A methionine lay in the middle of the site, on a strand of the target, the phage ABA sandwich domain-containing protein from Novosphingobium. An 81-residue minibinder paired its own first strand with that one and laid a helix across the methionine.

Target sequence: MSSTLHIVRKQADGTHEDISLEEWKQAVAGHEGLRLSDGDARQVNPLTHEIITMPNRGGDAEVWREDCQDWIRVFWWSPEGYVSFPAPDAREQEKALSLARSLALRLNAKIYDDAGAETD

Starting binder: QELYVGLGKPFTLEISLPGGKLASFDFDFRTTPPAESRRRLREARAVVKEALRRADPDDVPYIRAYQFLIQALDDLLVEVR

Computed backbone of the complex, before any changes:
């Protein structure tokens, strides 16, 4: 079972076509409940209590989550021209997956799992 | 206490598995050949993915932290190339 999904654009011959950072930013701006994240990502490991900081290399995006009443960083744009997001769990999956499908459509891209199999 | 995930400083990732087992990975991208760094990053990522597969689905903070860690490791895999 895949833990991460990828929004990837491919050319007609099946080769990777980069999604530029600017295209990604415009796609994010066009969606309610989705915004670009400001600053570096920070997460507390609840078992070790360490704060893990991951630099925002541009394009981190966050989704409003009703269950925690907060913005949660979900989408990560890669300099290699694709976007990654964690596979949603059953409780929250409809909003995040719906946004991911809408983003993919807008970018003329599709969603793939870790094994490279197309989802939807 | 902060752990900056990036290429500029050595760091250690400690990954807790269900059942209390600990896996530990040391990274120093300045002194380690890129191929070995990538292998170690992939190994750490595999351990995190296994931890997520075994996780209690109701332990939301654990799941979120380790999904985040997968992203951090993937970002590093892009950068180390």
């Amino acid at each position: 079972m895949s833990s991460t999904l990828h929004i990837v654009r491919k050319q007609a011959d099946g080769t990777h076509e980069d999604i530029s950072l600017e295209e990604w930013k415009q796609a994010v701006a066009g969606h309610e409940g989705l915004r670009l994240s400001d600053g570096d990502a920070r997460q507390v490991n609840p078992l070790t209590h360490e704060i893990i900081t991951m630099p925002n290399r541009g394009g981190d995006a966050e989704v409003w989550r009703e269950d925690c009443q907060d913005w949660i960083r979900v989408f990560w744009w890669s300099p290699e021209g694709y976007v990654s997001f964690p596979a949603p769990d059953a409780r929250e999956q409809e909003k995040a997956l719906s946004l991911a499908r809408s983003l993919a459509l807008r970018l003329n891209a599709k969603i793939y799992d870790d094994a490279g199999a197309e989802t939807d | 206490q902060e752990l900056y995930v990036g290429l500029g400083k050595p760091f250690t990732l400690e990954i807790s598995l269900p059942g209390g087992k600990l896996a530990s990975f040391d990274f120093d991208f300045r002194t380690t050949p890129p191929a070995e760094s990538r292998r170690r990053l992939r190994e750490a990522r595999a351990v995190v993915k296994e931890a997520l597969r075994r996780a209690d689905p109701d332990d939301v903070p654990y799941i979120r932290a380790y999904q985040f860690l997968i992203q951090a490791l993937d970002d590093l895999l892009v950068e180390v190339r």

The methionine, Met54, met Phe68 and Ala72 of the binder's second helix, while binder residues 1, 3 and 5 formed backbone hydrogen bonds with target Ile51 and Thr53. All structures, and all gains, losses and neutral effects, were computed rather than measured. Each mutant was made from, and compared with, the best design up to that point, called the parent.

## Mutant 1: Val5His

Val5, in the binder's first strand, shared a backbone hydrogen bond with target Thr53. Val5His gave a looser predicted binder than the parent and was set aside. The mutant could not be placed reliably on the target. Valine's branched side chain favors an extended backbone, so histidine may have supported the strand pairing less well.

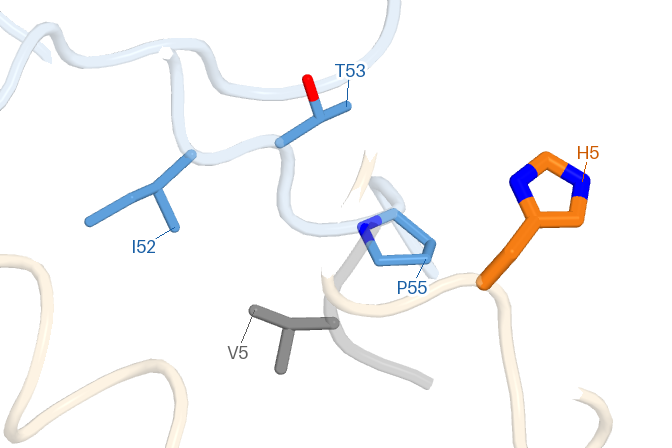
Val5His laid onto the parent's pose near target Ile52, Thr53 and Pro55, with the old side chain gray, the new one orange and target residues blue. Each close-up shows one of several predicted models, with close polar atoms joined by dashes; the description keeps to bonds found in a majority of the models.

## Mutant 2: Gln67His

Gln67, in the second helix, rested against target Pro86. In the Gln67His mutant, the modelled bond with the target was stronger, and it became the parent. Histidine kept the proline contact and hydrogen-bonded to the backbone of target Ser3, suggesting that a flat, polar ring could serve both neighbors. Elsewhere, binder Arg45 gained a salt bridge to target Asp114, and binder Asp75 a backbone hydrogen bond with target Arg57.

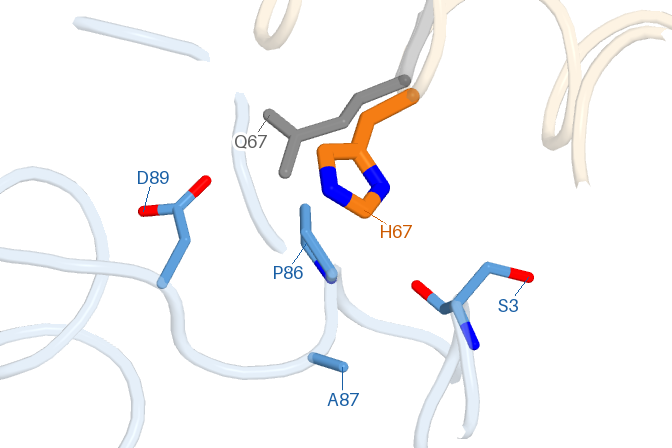
Gln67His with target Ser3, Pro86, Ala87 and Asp89.

## Mutant 3: Ala72Gly

Binder Ala72 sat against target Met54. Predicted affinity after Ala72Gly was essentially unchanged, and the parent was retained. Glycine only grazed the methionine, which now met binder Val5. That contact may have compensated, or the alanine's methyl group may have contributed little.

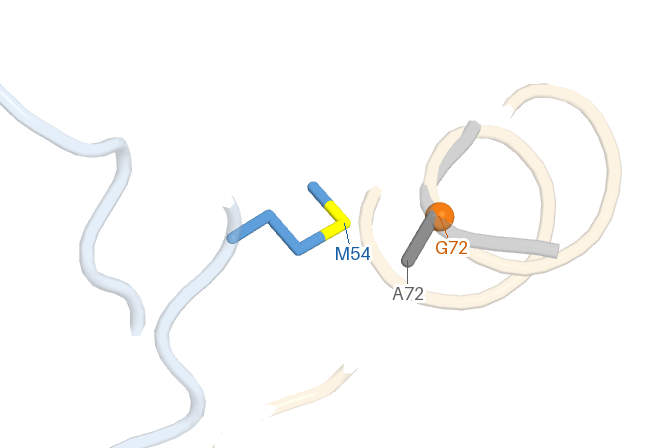
Ala72Gly beside target Met54.

## Mutant 4: Gln1Met+Ile63Phe

The binder's terminal Gln1 paired through its backbone with target Ile51, and Ile63, in the second helix, brushed target Asp89. Gln1Met+Ile63Phe was predicted to leave the binder less able to bind, and was dropped. Met1 preserved the backbone bond, while Phe63 found no lasting partner. The new hydrophobic groups apparently bought no packing, though neither could be blamed alone.

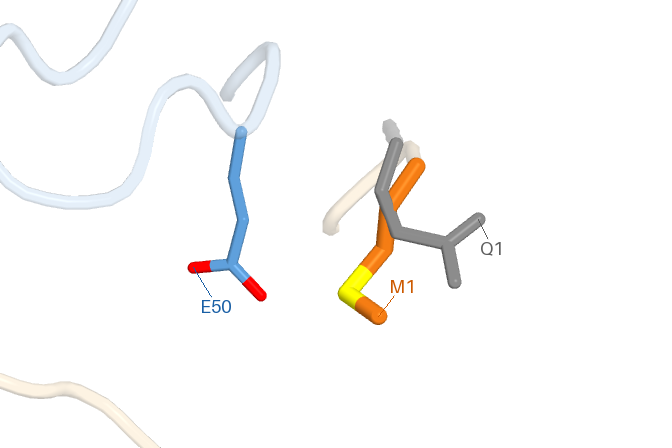
Gln1Met beside target Glu50.

## Mutant 5: Ala72Val+Asp75Leu

In the second helix, Ala72 touched target Met54, and Asp75 held target Arg57 through packing, a salt bridge and a backbone hydrogen bond. Ala72Val+Asp75Leu produced a far looser binder in the calculation and was discarded. No dependable arrangement of the complex emerged. Leucine removed a complementary charge and valine may have crowded the methionine, but this mutant could not separate the two effects.

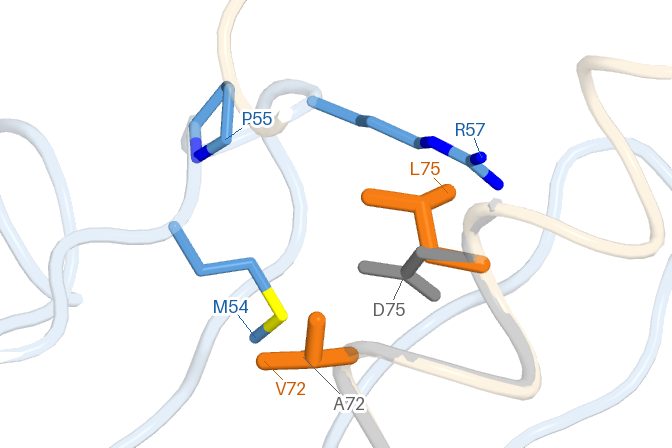
Ala72Val+Asp75Leu laid onto the parent's pose, with target Met54, Pro55 and Arg57.

## Mutant 6: Ile70Asn

Ile70, also in the second helix, made glancing contact with target Ser3 and Thr4. With Ile70Asn, the computed association was weaker, so the parent stood. Asparagine did form a hydrogen bond to Thr4. An amide must give up water to make such a bond, however, and asparagine suits helices poorly, either of which could have outweighed the gain.

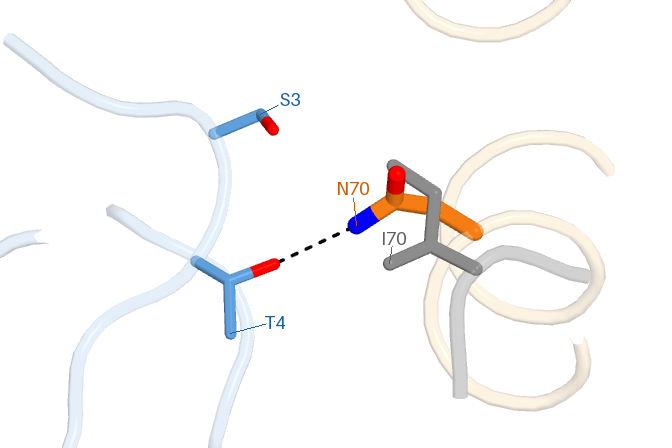
Ile70Asn with target Ser3 and Thr4.

## Mutant 7: Glu79Asp

Near the end of the second helix, Glu79 lay against target Arg57 and formed a salt bridge with it. Predicted affinity improved after Glu79Asp, which was carried forward. Aspartate kept the bridge without the packing. Being one methylene shorter, it perhaps gave up less freedom in pairing with the arginine.

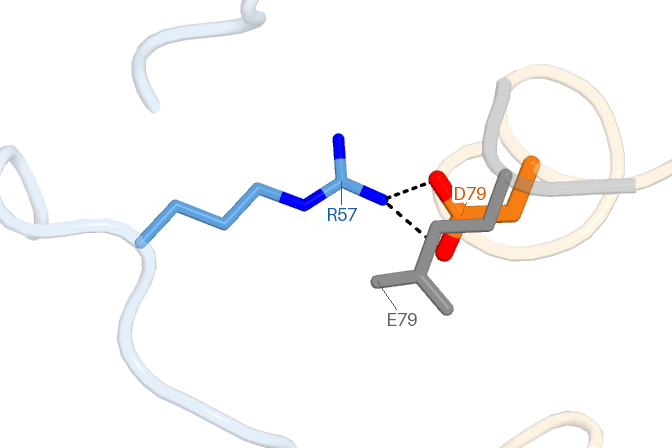
Glu79Asp beside target Arg57.

## Mutant 8: Phe68Ala

Binder Phe68 nestled among target Ala41, Arg42, Gln43, Ile52, Met54 and Trp76. Phe68Ala was predicted to leave the binder far less able to bind, and was rejected. Of those partners, alanine reached only Met54 and Trp76. The ring had probably filled a largely nonpolar hollow between the target's strands that a methyl group could not span.

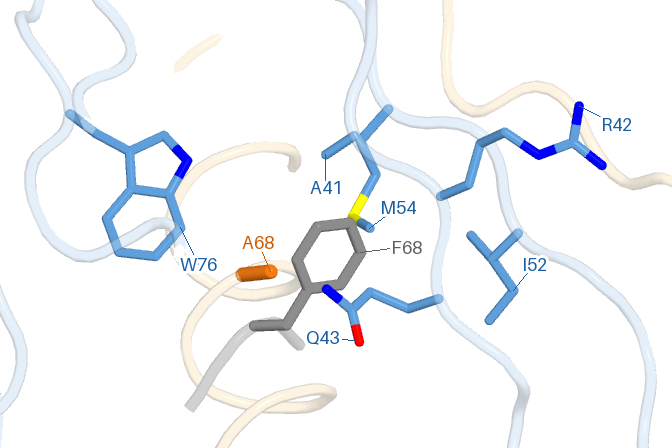
Phe68Ala among target Ala41, Arg42, Gln43, Ile52, Met54 and Trp76.

## Mutant 9: Gln71Tyr

One helical turn further along, binder Gln71 leaned on target Met54 and Trp76. Gln71Tyr yielded a looser modelled binder and was not kept. Tyrosine retained both partners and added target Ser84, while binder Glu2 lost its packing against target Ile51. These contacts did not clearly explain the decline.

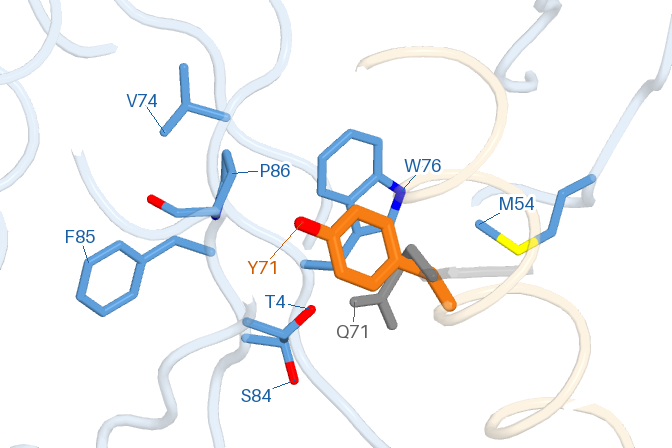
Gln71Tyr with target residues including Met54, Trp76 and Ser84.

## Mutant 10: Val78Phe

Val78, late in the second helix, contacted Glu80 in a target loop. In the Val78Phe mutant, predicted binding was weaker, and the parent stayed. The ring added target Pro79, but binder Phe68 parted from target Trp76. Extra bulk at the rim may have disturbed the seating of the helix at the center.

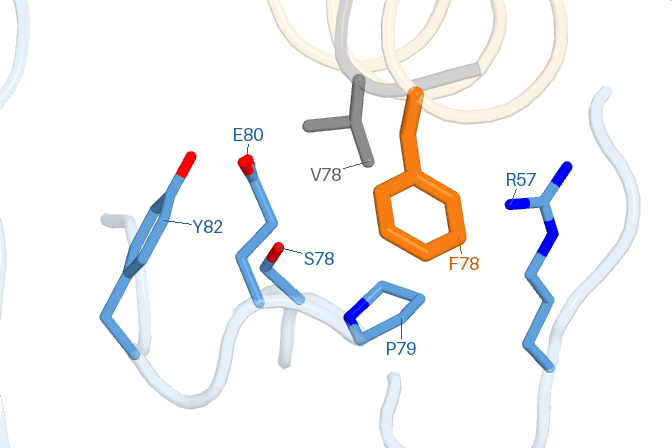
Val78Phe with target residues including Pro79, Glu80 and Tyr82.

## Mutant 11: Asp75Gly

Binder Asp75 engaged target Arg57 through both side chain and backbone. Computed affinity after Asp75Gly was greatly reduced, and aspartate was retained. The backbone hydrogen bond survived, but the salt bridge and packing vanished. This pointed to the charge pair as an anchor, although glycine could also have loosened the helix.

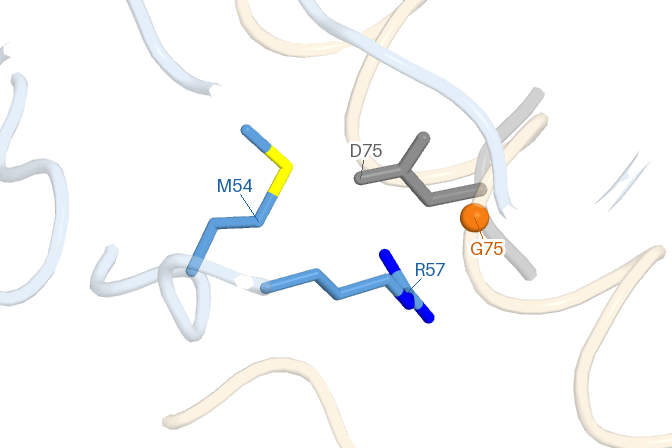
Asp75Gly with target Met54 and Arg57.

## Mutant 12: Gln1Phe+Val5Ser

Binder Gln1 and Val5 marked the two ends of the strand pairing, bonding to target Ile51 and Thr53 respectively. Gln1Phe+Val5Ser left the binder less able to bind in the model and went no further. Phe1 now met target Glu50 and Ile52, and Ser5 touched target Pro55. Both original bonds disappeared, as did the bond from binder Leu3 to Ile51 and the salt bridge from binder Glu2 to target Arg42. The strand seemed to have slipped, through either substitution or both.

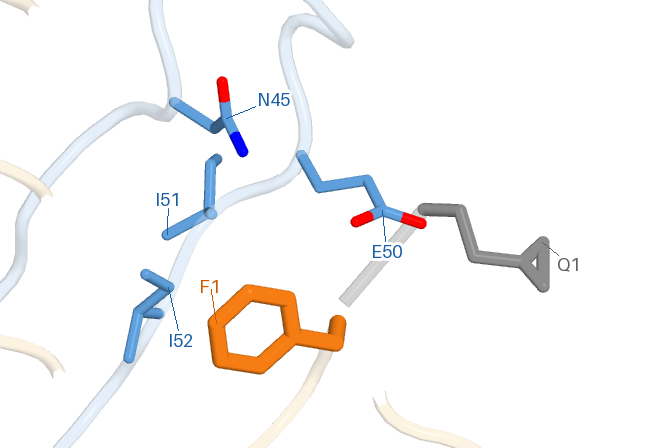
Gln1Phe, with the parent laid onto the new pose, near target Asn45, Glu50, Ile51 and Ile52.

## Mutant 13: Phe68Gln+Leu69Phe

Binder Phe68 occupied the patch around target Met54, while its neighbor Leu69 just reached target Ile52. Phe68Gln+Leu69Phe gave a far looser predicted binder and was abandoned. Its position on the target was uncertain. Loss of the ring at 68 was a plausible cause, given Phe68Ala, but the added bulk at 69 may have contributed.

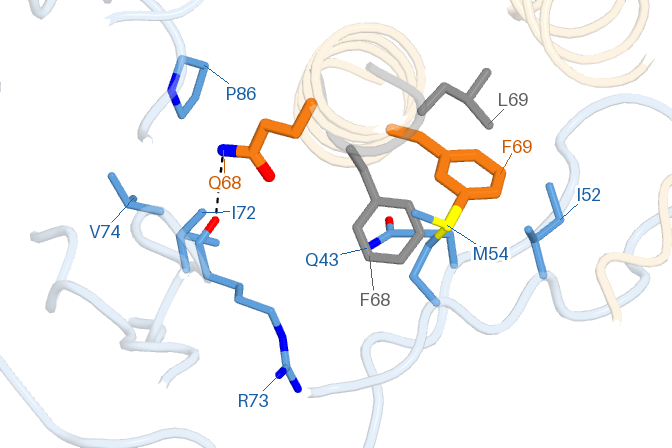
Phe68Gln+Leu69Phe with target residues including Gln43, Ile52 and Met54.

## Mutant 14: Leu22Ile

Leu22, in the binder's third strand, touched Leu47 in a target loop. In the Leu22Ile mutant, the modelled bond was about as strong as in the parent, which was kept. Isoleucine made no persistent contact with the target, implying that the leucine's contact had been worth little.

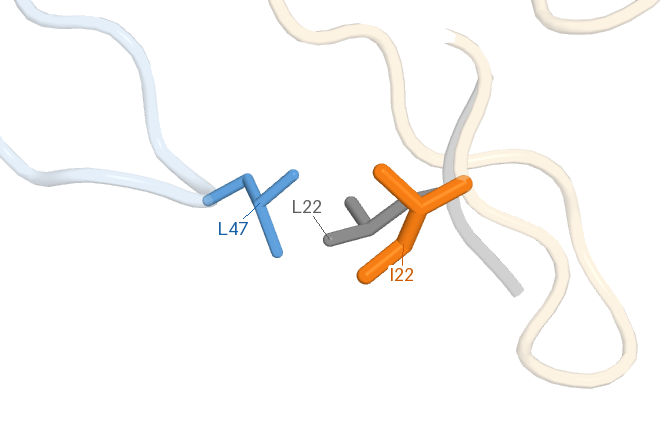
Leu22Ile beside target Leu47.

## Mutant 15: Leu3Val+Ile63Val

Binder Leu3 lay against target Glu50 and made backbone bonds with Ile51 and Thr53, while binder Ile63 skimmed target Asp89. Predicted affinity rose after Leu3Val+Ile63Val, and both substitutions entered the parent. Contacts at both positions were unchanged and offered no explanation. Valine's preference for strands might have helped at position 3, but neither substitution was tested alone. The bridge from binder Arg45 to target Asp114 was lost and thus appeared dispensable.

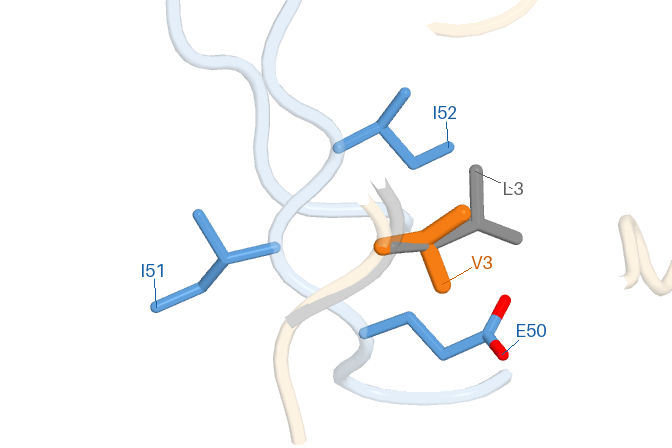
Leu3Val with target Glu50, Ile51 and Ile52.

## Mutant 16: Leu22Phe

In the new parent, Leu22 had no consistent partner on the target. Leu22Phe was predicted to leave the binder better able to bind, and was adopted. Phenylalanine settled against target Leu47, and binder Gln1 gained contact with target Glu50. The ring probably spanned a gap that leucine bridged only intermittently and isoleucine did not.

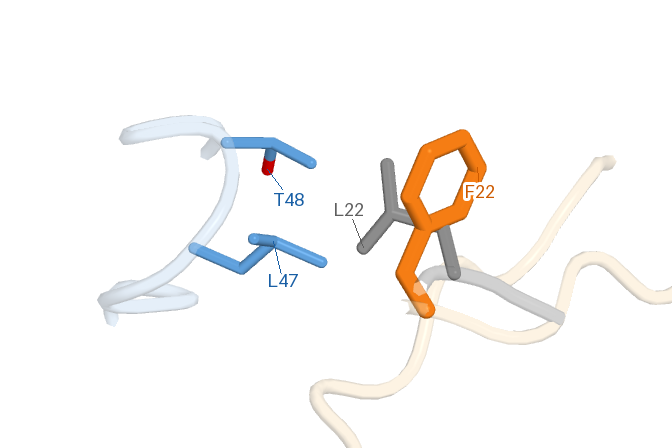
Leu22Phe with target Leu47 and Thr48.

## Mutant 17: Asp79Ala

Binder Asp79 formed a salt bridge with target Arg57. Asp79Ala made a looser computed binder than the parent and was declined. Alanine had no stable contact with the target, supporting the inference that the arginine was best met by a second carboxylate alongside binder Asp75.

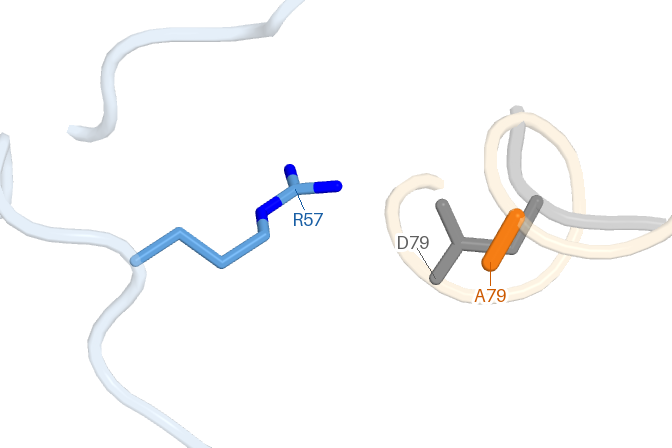
Asp79Ala beside target Arg57.

## Mutant 18: Tyr62Trp

Tyr62, early in the second helix, rested on target Pro46. With Tyr62Trp, predicted binding was about as strong as before, and tyrosine stayed. Tryptophan reached target Leu47 as well as the proline, but the smaller ring apparently already supplied the useful packing.

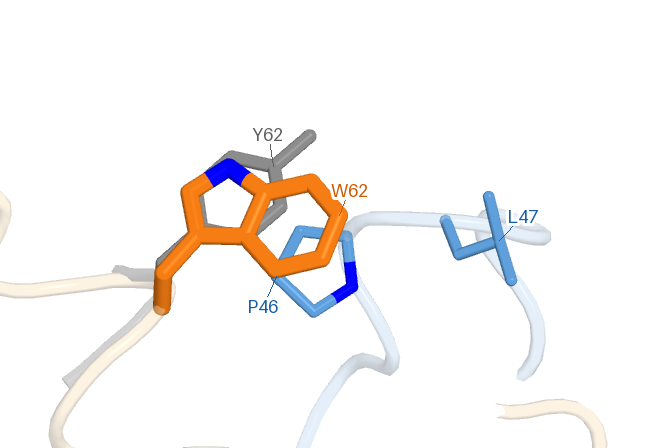
Tyr62Trp with target Pro46 and Leu47.

## Mutant 19: Leu69Val

In this parent, binder Leu69 packed against target Ile52. Modelled affinity improved after Leu69Val, and the substitution was kept. Valine itself touched Ile52 only lightly, but binder Leu13 now met that residue, and binder Leu52 reached target Ser3. A smaller side chain may have let the surrounding surfaces settle closer.

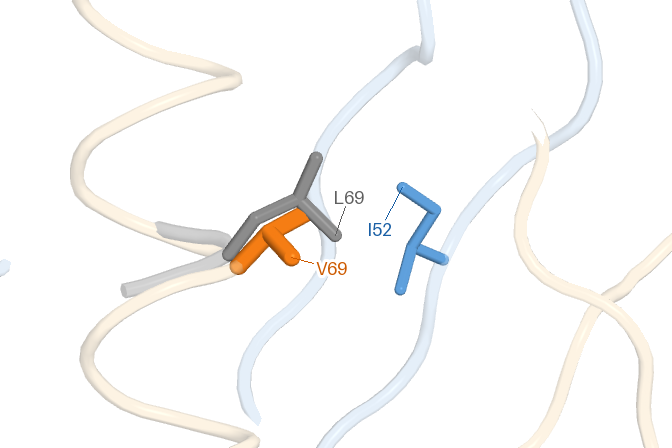
Leu69Val beside target Ile52.

## What the predictions favored

The best design overall carried Leu3Val+Leu22Phe+Ile63Val+Gln67His+Leu69Val+Glu79Asp. It was predicted to bind far better than the starting binder, and its interface was modelled with confidence.

Final binder: QEVYVGLGKPFTLEISLPGGKFASFDFDFRTTPPAESRRRLREARAVVKEALRRADPDDVPYVRAYHFVIQALDDLLVDVR

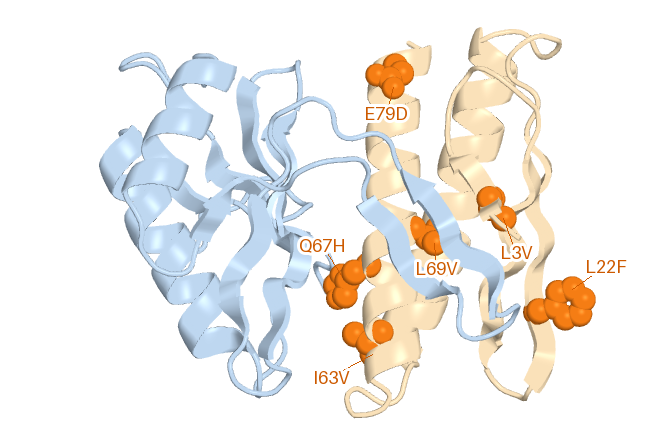
The whole final complex, with the target pale blue, the binder pale orange and side chains that differ from the start as orange spheres.

The predictions favored a binder with three main attachments. A phenylalanine at 68 covered the patch around target Ile52, Met54 and Trp76. Two carboxylates, at 75 and 79, met target Arg57, with aspartate preferred to glutamate at 79. The first strand paired with the backbone of target Ile51 and Thr53, and in the best design carried strand-forming valines at 3 and 5.

Around these, the models preferred histidine at 67 against target Pro86, phenylalanine at 22 to reach target Leu47, and a compact valine at 69. They tolerated glycine at 72 and tryptophan at 62 without benefit. They most strongly disfavored removing the ring at 68 or the acid at 75, and also penalized alanine at 79, histidine at 5, asparagine at 70 and the aromatic rings tried at 71 and 78, even though the last three each added a contact.